Designing a nanobody against a bacterial aldehyde dehydrogenase domain-containing protein

How does a binder grip a patch of hydrophobic side chains when charged and polar groups lie right beside them? It gains by shielding the greasy surface from water, but pays for any polar group it buries without a partner. That is the problem posed by this site on a bacterial aldehyde dehydrogenase domain-containing protein.

The target sequence is: MKYIFNPMTESITVDIDKLGDNPQQFTLEAGAIEEFKDGIADIIRDAIADKMLWANYPSDKNRDKRMKELHKLIEVTPDES

The starting nanobody sequence is: EVQLVESGGGLVQAGGSLRLSCAASGSTFDSLLRRWYRQAPGKQRELVASIMVVMPPTYVDSVKGRFTISRDNAENTLYLQMNSLKPEDTAVYYCWDFDSSSRRLSYWGQGTQVTVSS

This is the structural model for those sequences.
Amino acid sequence: MKYIFNPMTESITVDIDKLGDNPQQFTLEAGAIEEFKDGIADIIRDAIADKMLWANYPSDKNRDKRMKELHKLIEVTPDES
Amino acid sequence: EVQLVESGGGLVQAGGSLRLSCAASGSTFDSLLRRWYRQAPGKQRELVASIMVVMPPTYVDSVKGRFTISRDNAENTLYLQMNSLKPEDTAVYYCWDFDSSSRRLSYWGQGTQVTVSS
């Protein structure tokens, strides 16, 4: 399980195609933090970061570096002791 | 623990300028996302500007071209330069900081009043 933060000022809807009858659709509102299973969380995290990078840096030669920094913001790790 | 203190508000004539500051104390040096919000009388608090890691700043449409958000990491200070002020910019302005690595995920300042007279 991972927590995902949407830092954008708009919501994002992610369609996750699954083996089976119905694809699942996840919406994460602007500024919201929600918990997802690791695989789903990774997909949503990457979708948020991709949308942000495409909106601002469509031909980014530093994409991997920016992606790594954005993951730090988007993937929240609550302090657990 | 993080404490945010806004300053620089006041009374100004329409067309004038103000520069708001937000001094952060505690462990906000590595903050990845910082914002300014405002709340006018009888209205909901609204986002004004955001500055975040590796991204250009963003603004609400009503302030684009007039307001500039910036930060000074050495001083742990967030700024909002407000030019060409209008009466509709009258509000209490709040600094906001997000810290994804702590138990407290967000911190608010106490606010500073900005009043723009016609």

All structures and binding outcomes here come from prediction, and none has been measured. Residues are numbered sequentially along each chain, not by an antibody scheme. Each mutant is compared with the parent sequence, the best design up to that point.

What happens with L32W and S100F, when the binder's Leu32 in CDR1 rests on target Lys72 and Leu73, and its Ser100 in CDR3 touches target Val76? The pair is expected to reduce affinity, so the parent sequence stays. No reliable bound structure emerges to show new contacts, though two large rings may be more than these positions can hold.

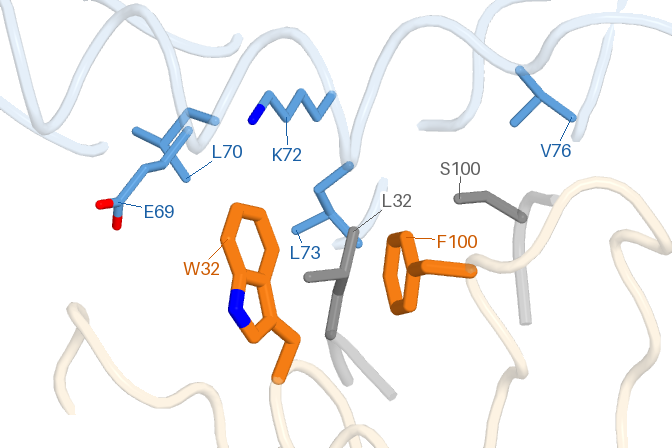
L32W and S100F are shown near target Lys72, Leu73 and Val76, with old side chains gray, new ones orange and target residues blue. In every panel, a dashed line is a polar contact in that particular model; a bond that most other predictions lack is treated as absent in the text.

In CDR2, the binder's Met52 meets the target's own Met52 and Leu73. Binder Val54 lies against target Arg66, Glu69 and Leu70, and makes backbone hydrogen bonds to target Tyr57 and Arg66. How do M52V and V54D fare? They are expected to hurt and are dropped. The binding geometry is uncertain, but valine may lack methionine's reach, and aspartate may sit poorly beside target Glu69 and Leu70.

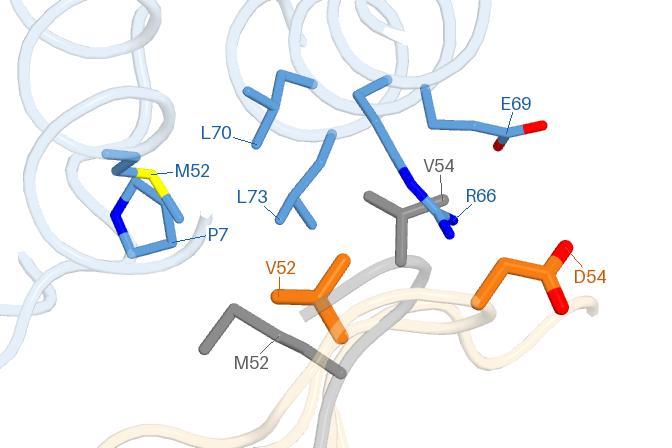
M52V and V54D are shown with target Met52, Arg66, Glu69, Leu70 and Leu73.

What if L32F and F98L move a ring from CDR3 to CDR1? Binder Leu32 touches target Lys72 and Leu73, while binder Phe98 spans target Phe5, Ile33 and Leu73. The exchange is expected to reduce affinity and is not kept. The mutant cannot be placed with confidence; perhaps a ring gained elsewhere cannot replace one that bridges the target's strands and helix.

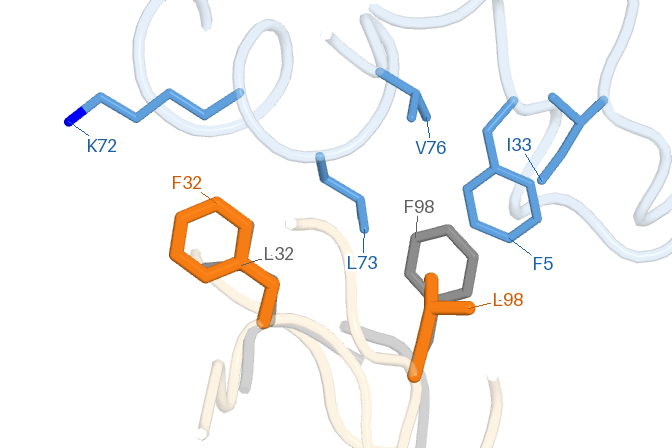
L32F and F98L appear beside target Phe5, Ile33, Lys72 and Leu73.

Binder Arg35 in CDR1 hydrogen-bonds to the backbone of target Pro7, and binder Pro56 in CDR2 leans on target Asn56 and Tyr57. What follows from R35K with P56I? This mutant is expected to hurt binding and is set aside. Its contacts are unresolved, but lysine may miss arginine's bonding geometry, or the loop may need proline's stiffness.

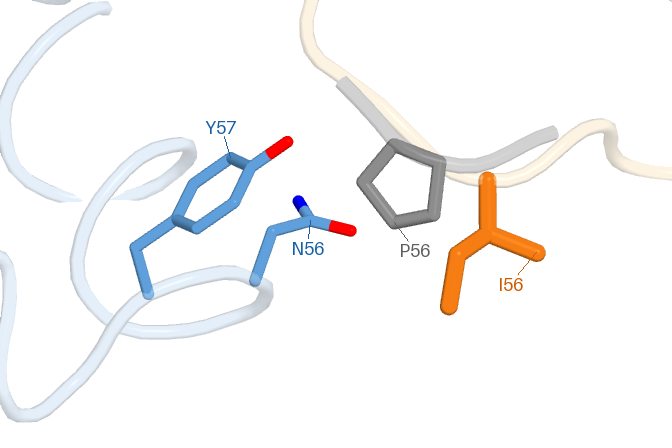
P56I is drawn with target Asn56 and Tyr57.

How about L33Y with M55Q? Binder Leu33 in CDR1 contacts target Phe5 and Leu73, and binder Met55 in CDR2 lies among target Met52, Asn56, Tyr57 and Leu70. Reduced affinity is expected, and the parent sequence stands. There is no dependable complex to inspect, but both substitutions bring polar groups to largely hydrophobic surfaces, where shedding water could be costly.

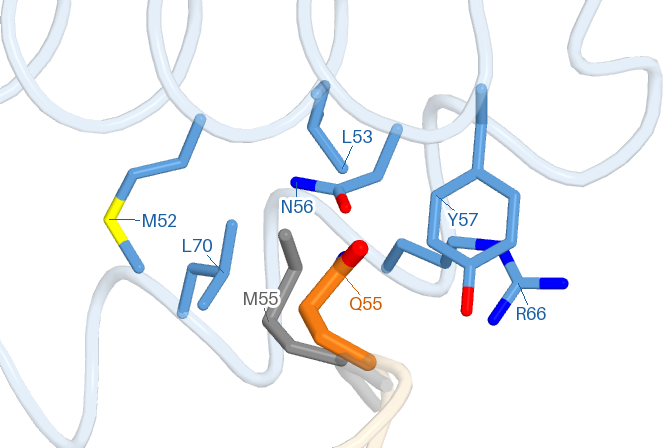
M55Q, laid onto the parent's pose, is shown among target Met52, Asn56, Tyr57 and Leu70.

What do R35D and L105P do, given that binder Arg35 bonds to target Pro7 and binder Leu105 in CDR3 covers target Val76? They are expected to hurt, and neither is retained. The modelling settles on no clear arrangement. Aspartate cannot donate arginine's hydrogen bond, and proline could distort CDR3, so either might be responsible.

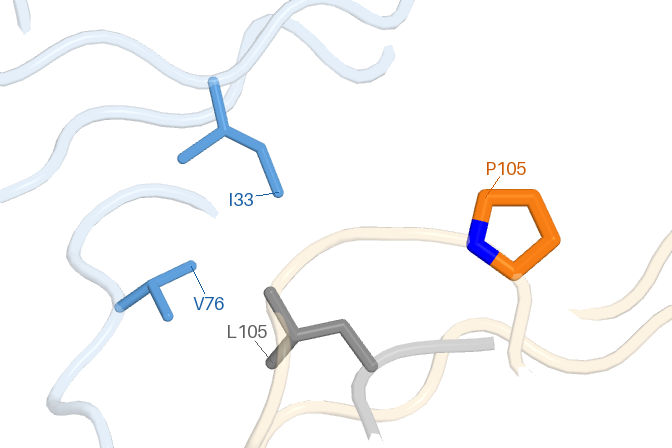
L105P, overlaid on the parent's pose, appears with target Ile33 and Val76.

Binder Val53 in CDR2 touches target Glu69, and binder Ser100 touches target Val76. What comes of V53T with S100A? Affinity is expected to stay about the same, so the parent sequence remains. Both new residues keep those contacts, and Ala100 adds a backbone-to-backbone hydrogen bond with target Thr77. The contacts do not explain why that bond brings no net gain.

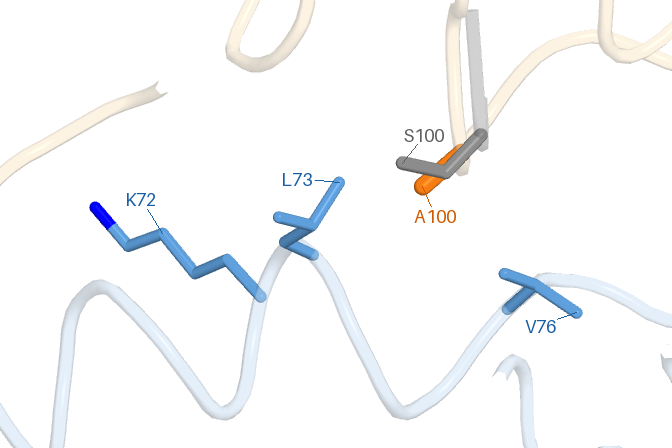
S100A is shown beside target Lys72, Leu73 and Val76.

How does CDR2 respond to V54Q and M55F? Its Val54 sits on target Arg66, Glu69 and Leu70, and its Met55 reaches target Met52, Asn56, Tyr57 and Leu70. The substitutions are expected to reduce affinity and are discarded. With no trustworthy structure, we can only suspect that a longer side chain and a rigid ring crowd this stretch.

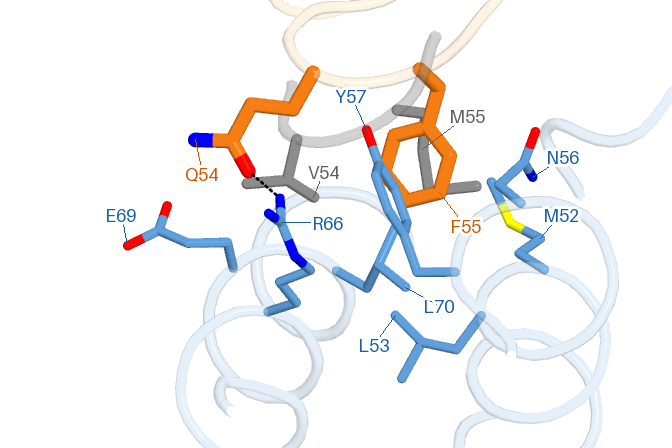
V54Q and M55F are drawn among target Met52, Asn56, Tyr57, Arg66, Glu69 and Leu70.

And L33F with R35M, where binder Leu33 meets target Phe5 and Leu73 and binder Arg35 bonds to target Pro7? These are expected to hurt, leaving the parent sequence in place. No firm placement is found. Methionine's side chain cannot supply the hydrogen bond, and phenylalanine may be too bulky.

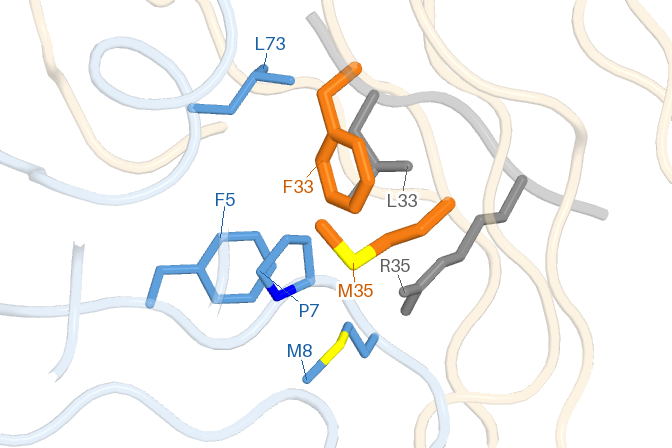
L33F and R35M appear with target Phe5, Pro7 and Leu73.

In CDR3, Phe98 covers target Phe5, Ile33 and Leu73, and Leu105 covers target Val76. What is the effect of F98D and L105D? The expected effect is reduced affinity, and the mutant is dropped. Its bound form is uncertain, but charged carboxylates are probably poor partners for such an oily surface.

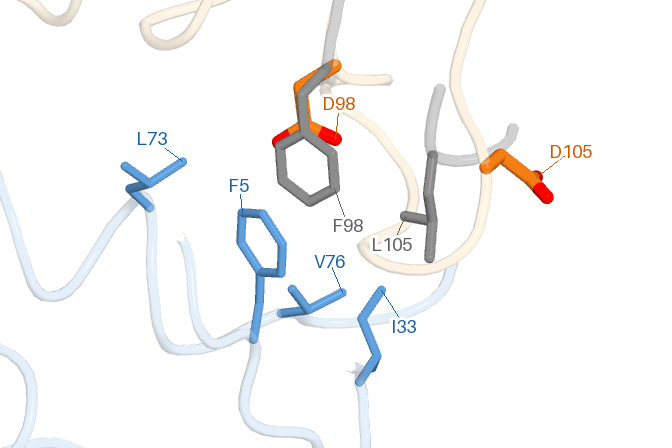
F98D and L105D, placed on the parent's pose, are shown with target Phe5, Ile33, Leu73 and Val76.

What about L33I and R103K, with binder Leu33 against target Phe5 and Leu73, and binder Arg103 in CDR3 against target Asp79? The pair is expected neither to help nor to hurt appreciably, and is not adopted. The binder's Ile33 keeps both partners, its Lys103 only grazes target Pro78 and Asp79, and its Phe98 loses touch with target Leu73. Similar side chains seem tolerable here despite those shifts.

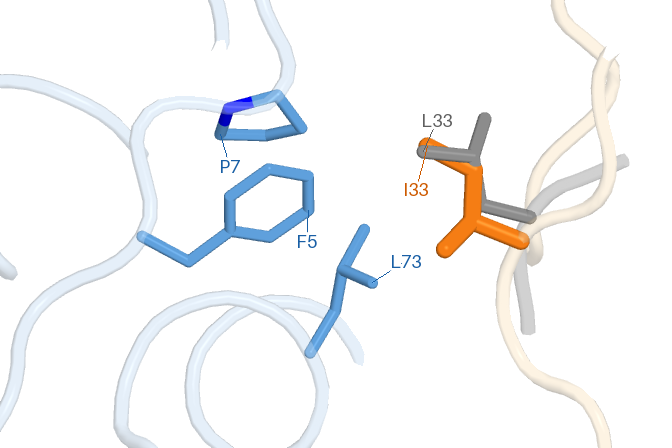
L33I is drawn near target Phe5, Pro7 and Leu73.

Where do R35N and P56S lead, replacing the binder arginine that bonds to target Pro7 and the proline that rests on target Asn56 and Tyr57? They are expected to reduce affinity and are left behind. New contacts cannot be assigned, but asparagine may be too short and serine too flexible. Every mutant lacking Arg35 so far has fared worse, though always with a second substitution.

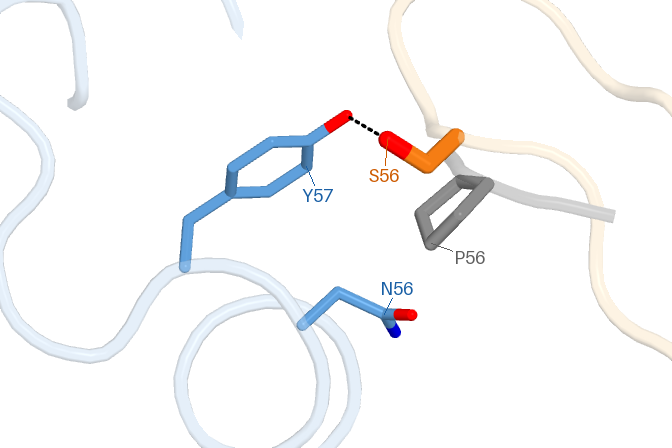
P56S appears next to target Asn56 and Tyr57.

Binder Phe29 in CDR1 has no lasting contact with the target, while binder Ser100 touches target Val76. What do F29S and S100P bring? Together they are expected to enhance affinity, and this mutant becomes the parent sequence. Ser29 makes no consistent contact either, and Pro100 still rests on target Val76. Proline may hold CDR3 in a suitable shape, but the contacts leave the gain unexplained, and either substitution could contribute.

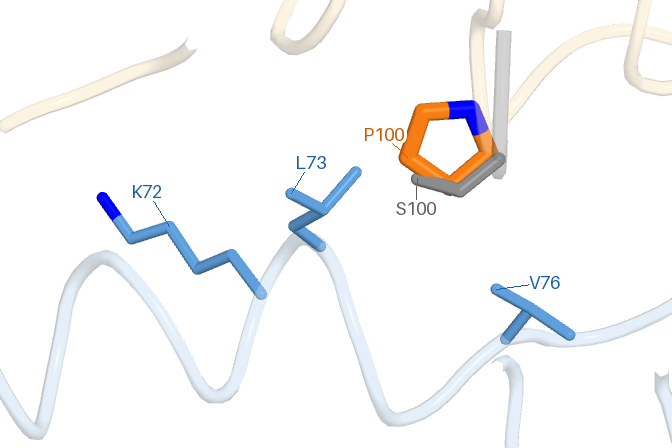
S100P is shown with target Lys72, Leu73 and Val76.

How does this parent take V53A and F98L? Its Val53 touches target Glu69, and its Phe98 now reaches target Val76 as well as Phe5, Ile33 and Leu73. The pair is expected to hurt greatly and is rejected. No convincing complex is predicted. Both side chains shrink, so lost packing is a plausible cause, consistent with the earlier mutant carrying F98L.

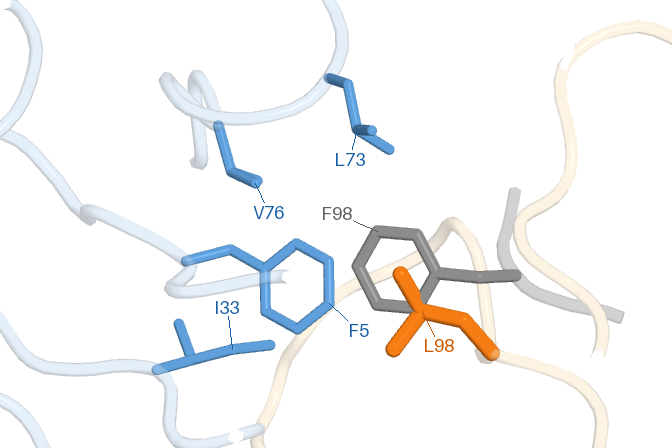
F98L is drawn among target Phe5, Ile33, Leu73 and Val76.

What happens when S101Q and S106Q replace two CDR3 serines, neither in regular contact with the target? They are expected to help, and both enter the parent sequence. Binder Gln101 and its neighbor Ser102 each gain a backbone-to-backbone hydrogen bond with target Asp79, while binder Gln106 finds no steady partner. Since the bonds use the main chain, the benefit may come from a shift in the loop's shape.

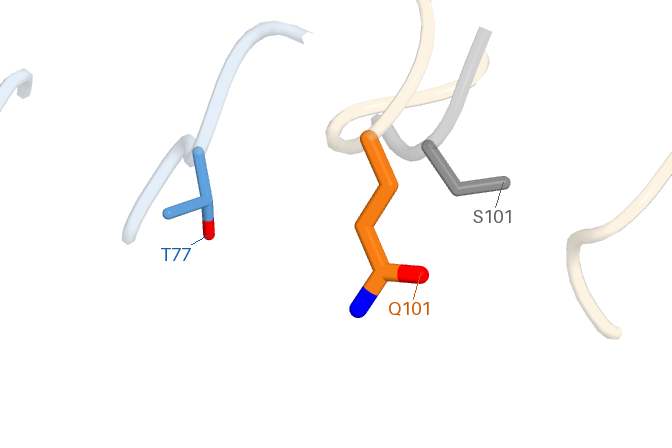
S101Q appears with target Thr77.

Binder Ser31 in CDR1 has no stable target contact, whereas binder Val54 touches target Arg66, Glu69 and Leu70 and makes backbone hydrogen bonds to target Tyr57 and Arg66. What results from S31F with V54A? The mutant is expected to enhance affinity, and both substitutions are kept. Phe31 gains no lasting contact. Ala54 retains the bond to target Arg66 and the packing against Arg66 and Leu70, but gives up Tyr57 and Glu69. Lost contacts do not explain a gain; a smaller side chain may ease crowding, or Phe31 may act indirectly.

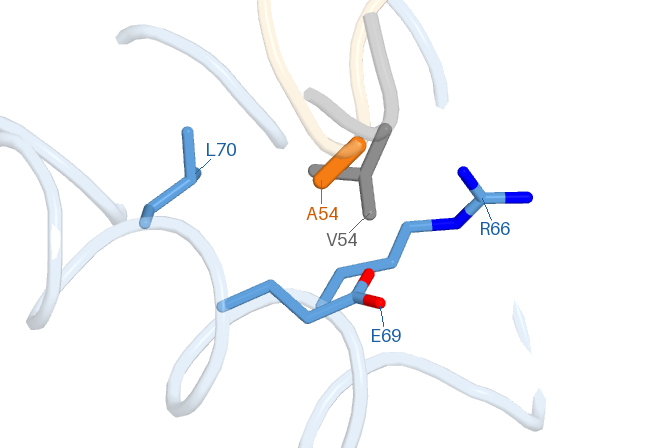
V54A is shown against target Arg66, Glu69 and Leu70.

This mutant is the best design overall, carrying F29S, S31F, V54A, S100P, S101Q and S106Q. Together they are expected to enhance affinity greatly over the start, although the predicted interface is only moderately certain. In it, binder Pro100 and Ser102 make backbone hydrogen bonds with target Thr77 and Asp79, respectively, while the bond from binder Gln101 is no longer seen.

The final sequence is: EVQLVESGGGLVQAGGSLRLSCAASGSTSDFLLRRWYRQAPGKQRELVASIMVAMPPTYVDSVKGRFTISRDNAENTLYLQMNSLKPEDTAVYYCWDFDPQSRRLQYWGQGTQVTVSS

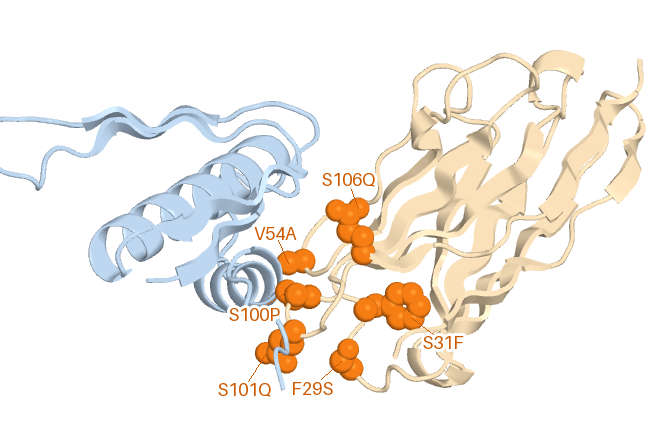
The whole final complex is shown with the target pale blue, the binder pale orange and side chains that differ from the start as orange spheres.

So what does this target want from a binder? The predictions favor a hydrophobic center, with the binder's Leu32, Leu33, Met52 and aromatic Phe98 gathered around target Leu73, and isoleucine tolerated at binder position 33. They favor keeping binder Arg35 to bond with target Pro7, and binder Met55 and Pro56 beside target Asn56. Binder position 53 accepts valine or threonine, and position 54 appears to suit a small nonpolar residue. In CDR3 they favor Pro100 and Leu105 over target Val76, with the backbone pairing along the target's loop. They argue against acidic or polar groups at the main hydrophobic contacts, extra rings at positions already packed, and shrinking binder Phe98. Because the substitutions all come in pairs, each preference for a single position remains an inference.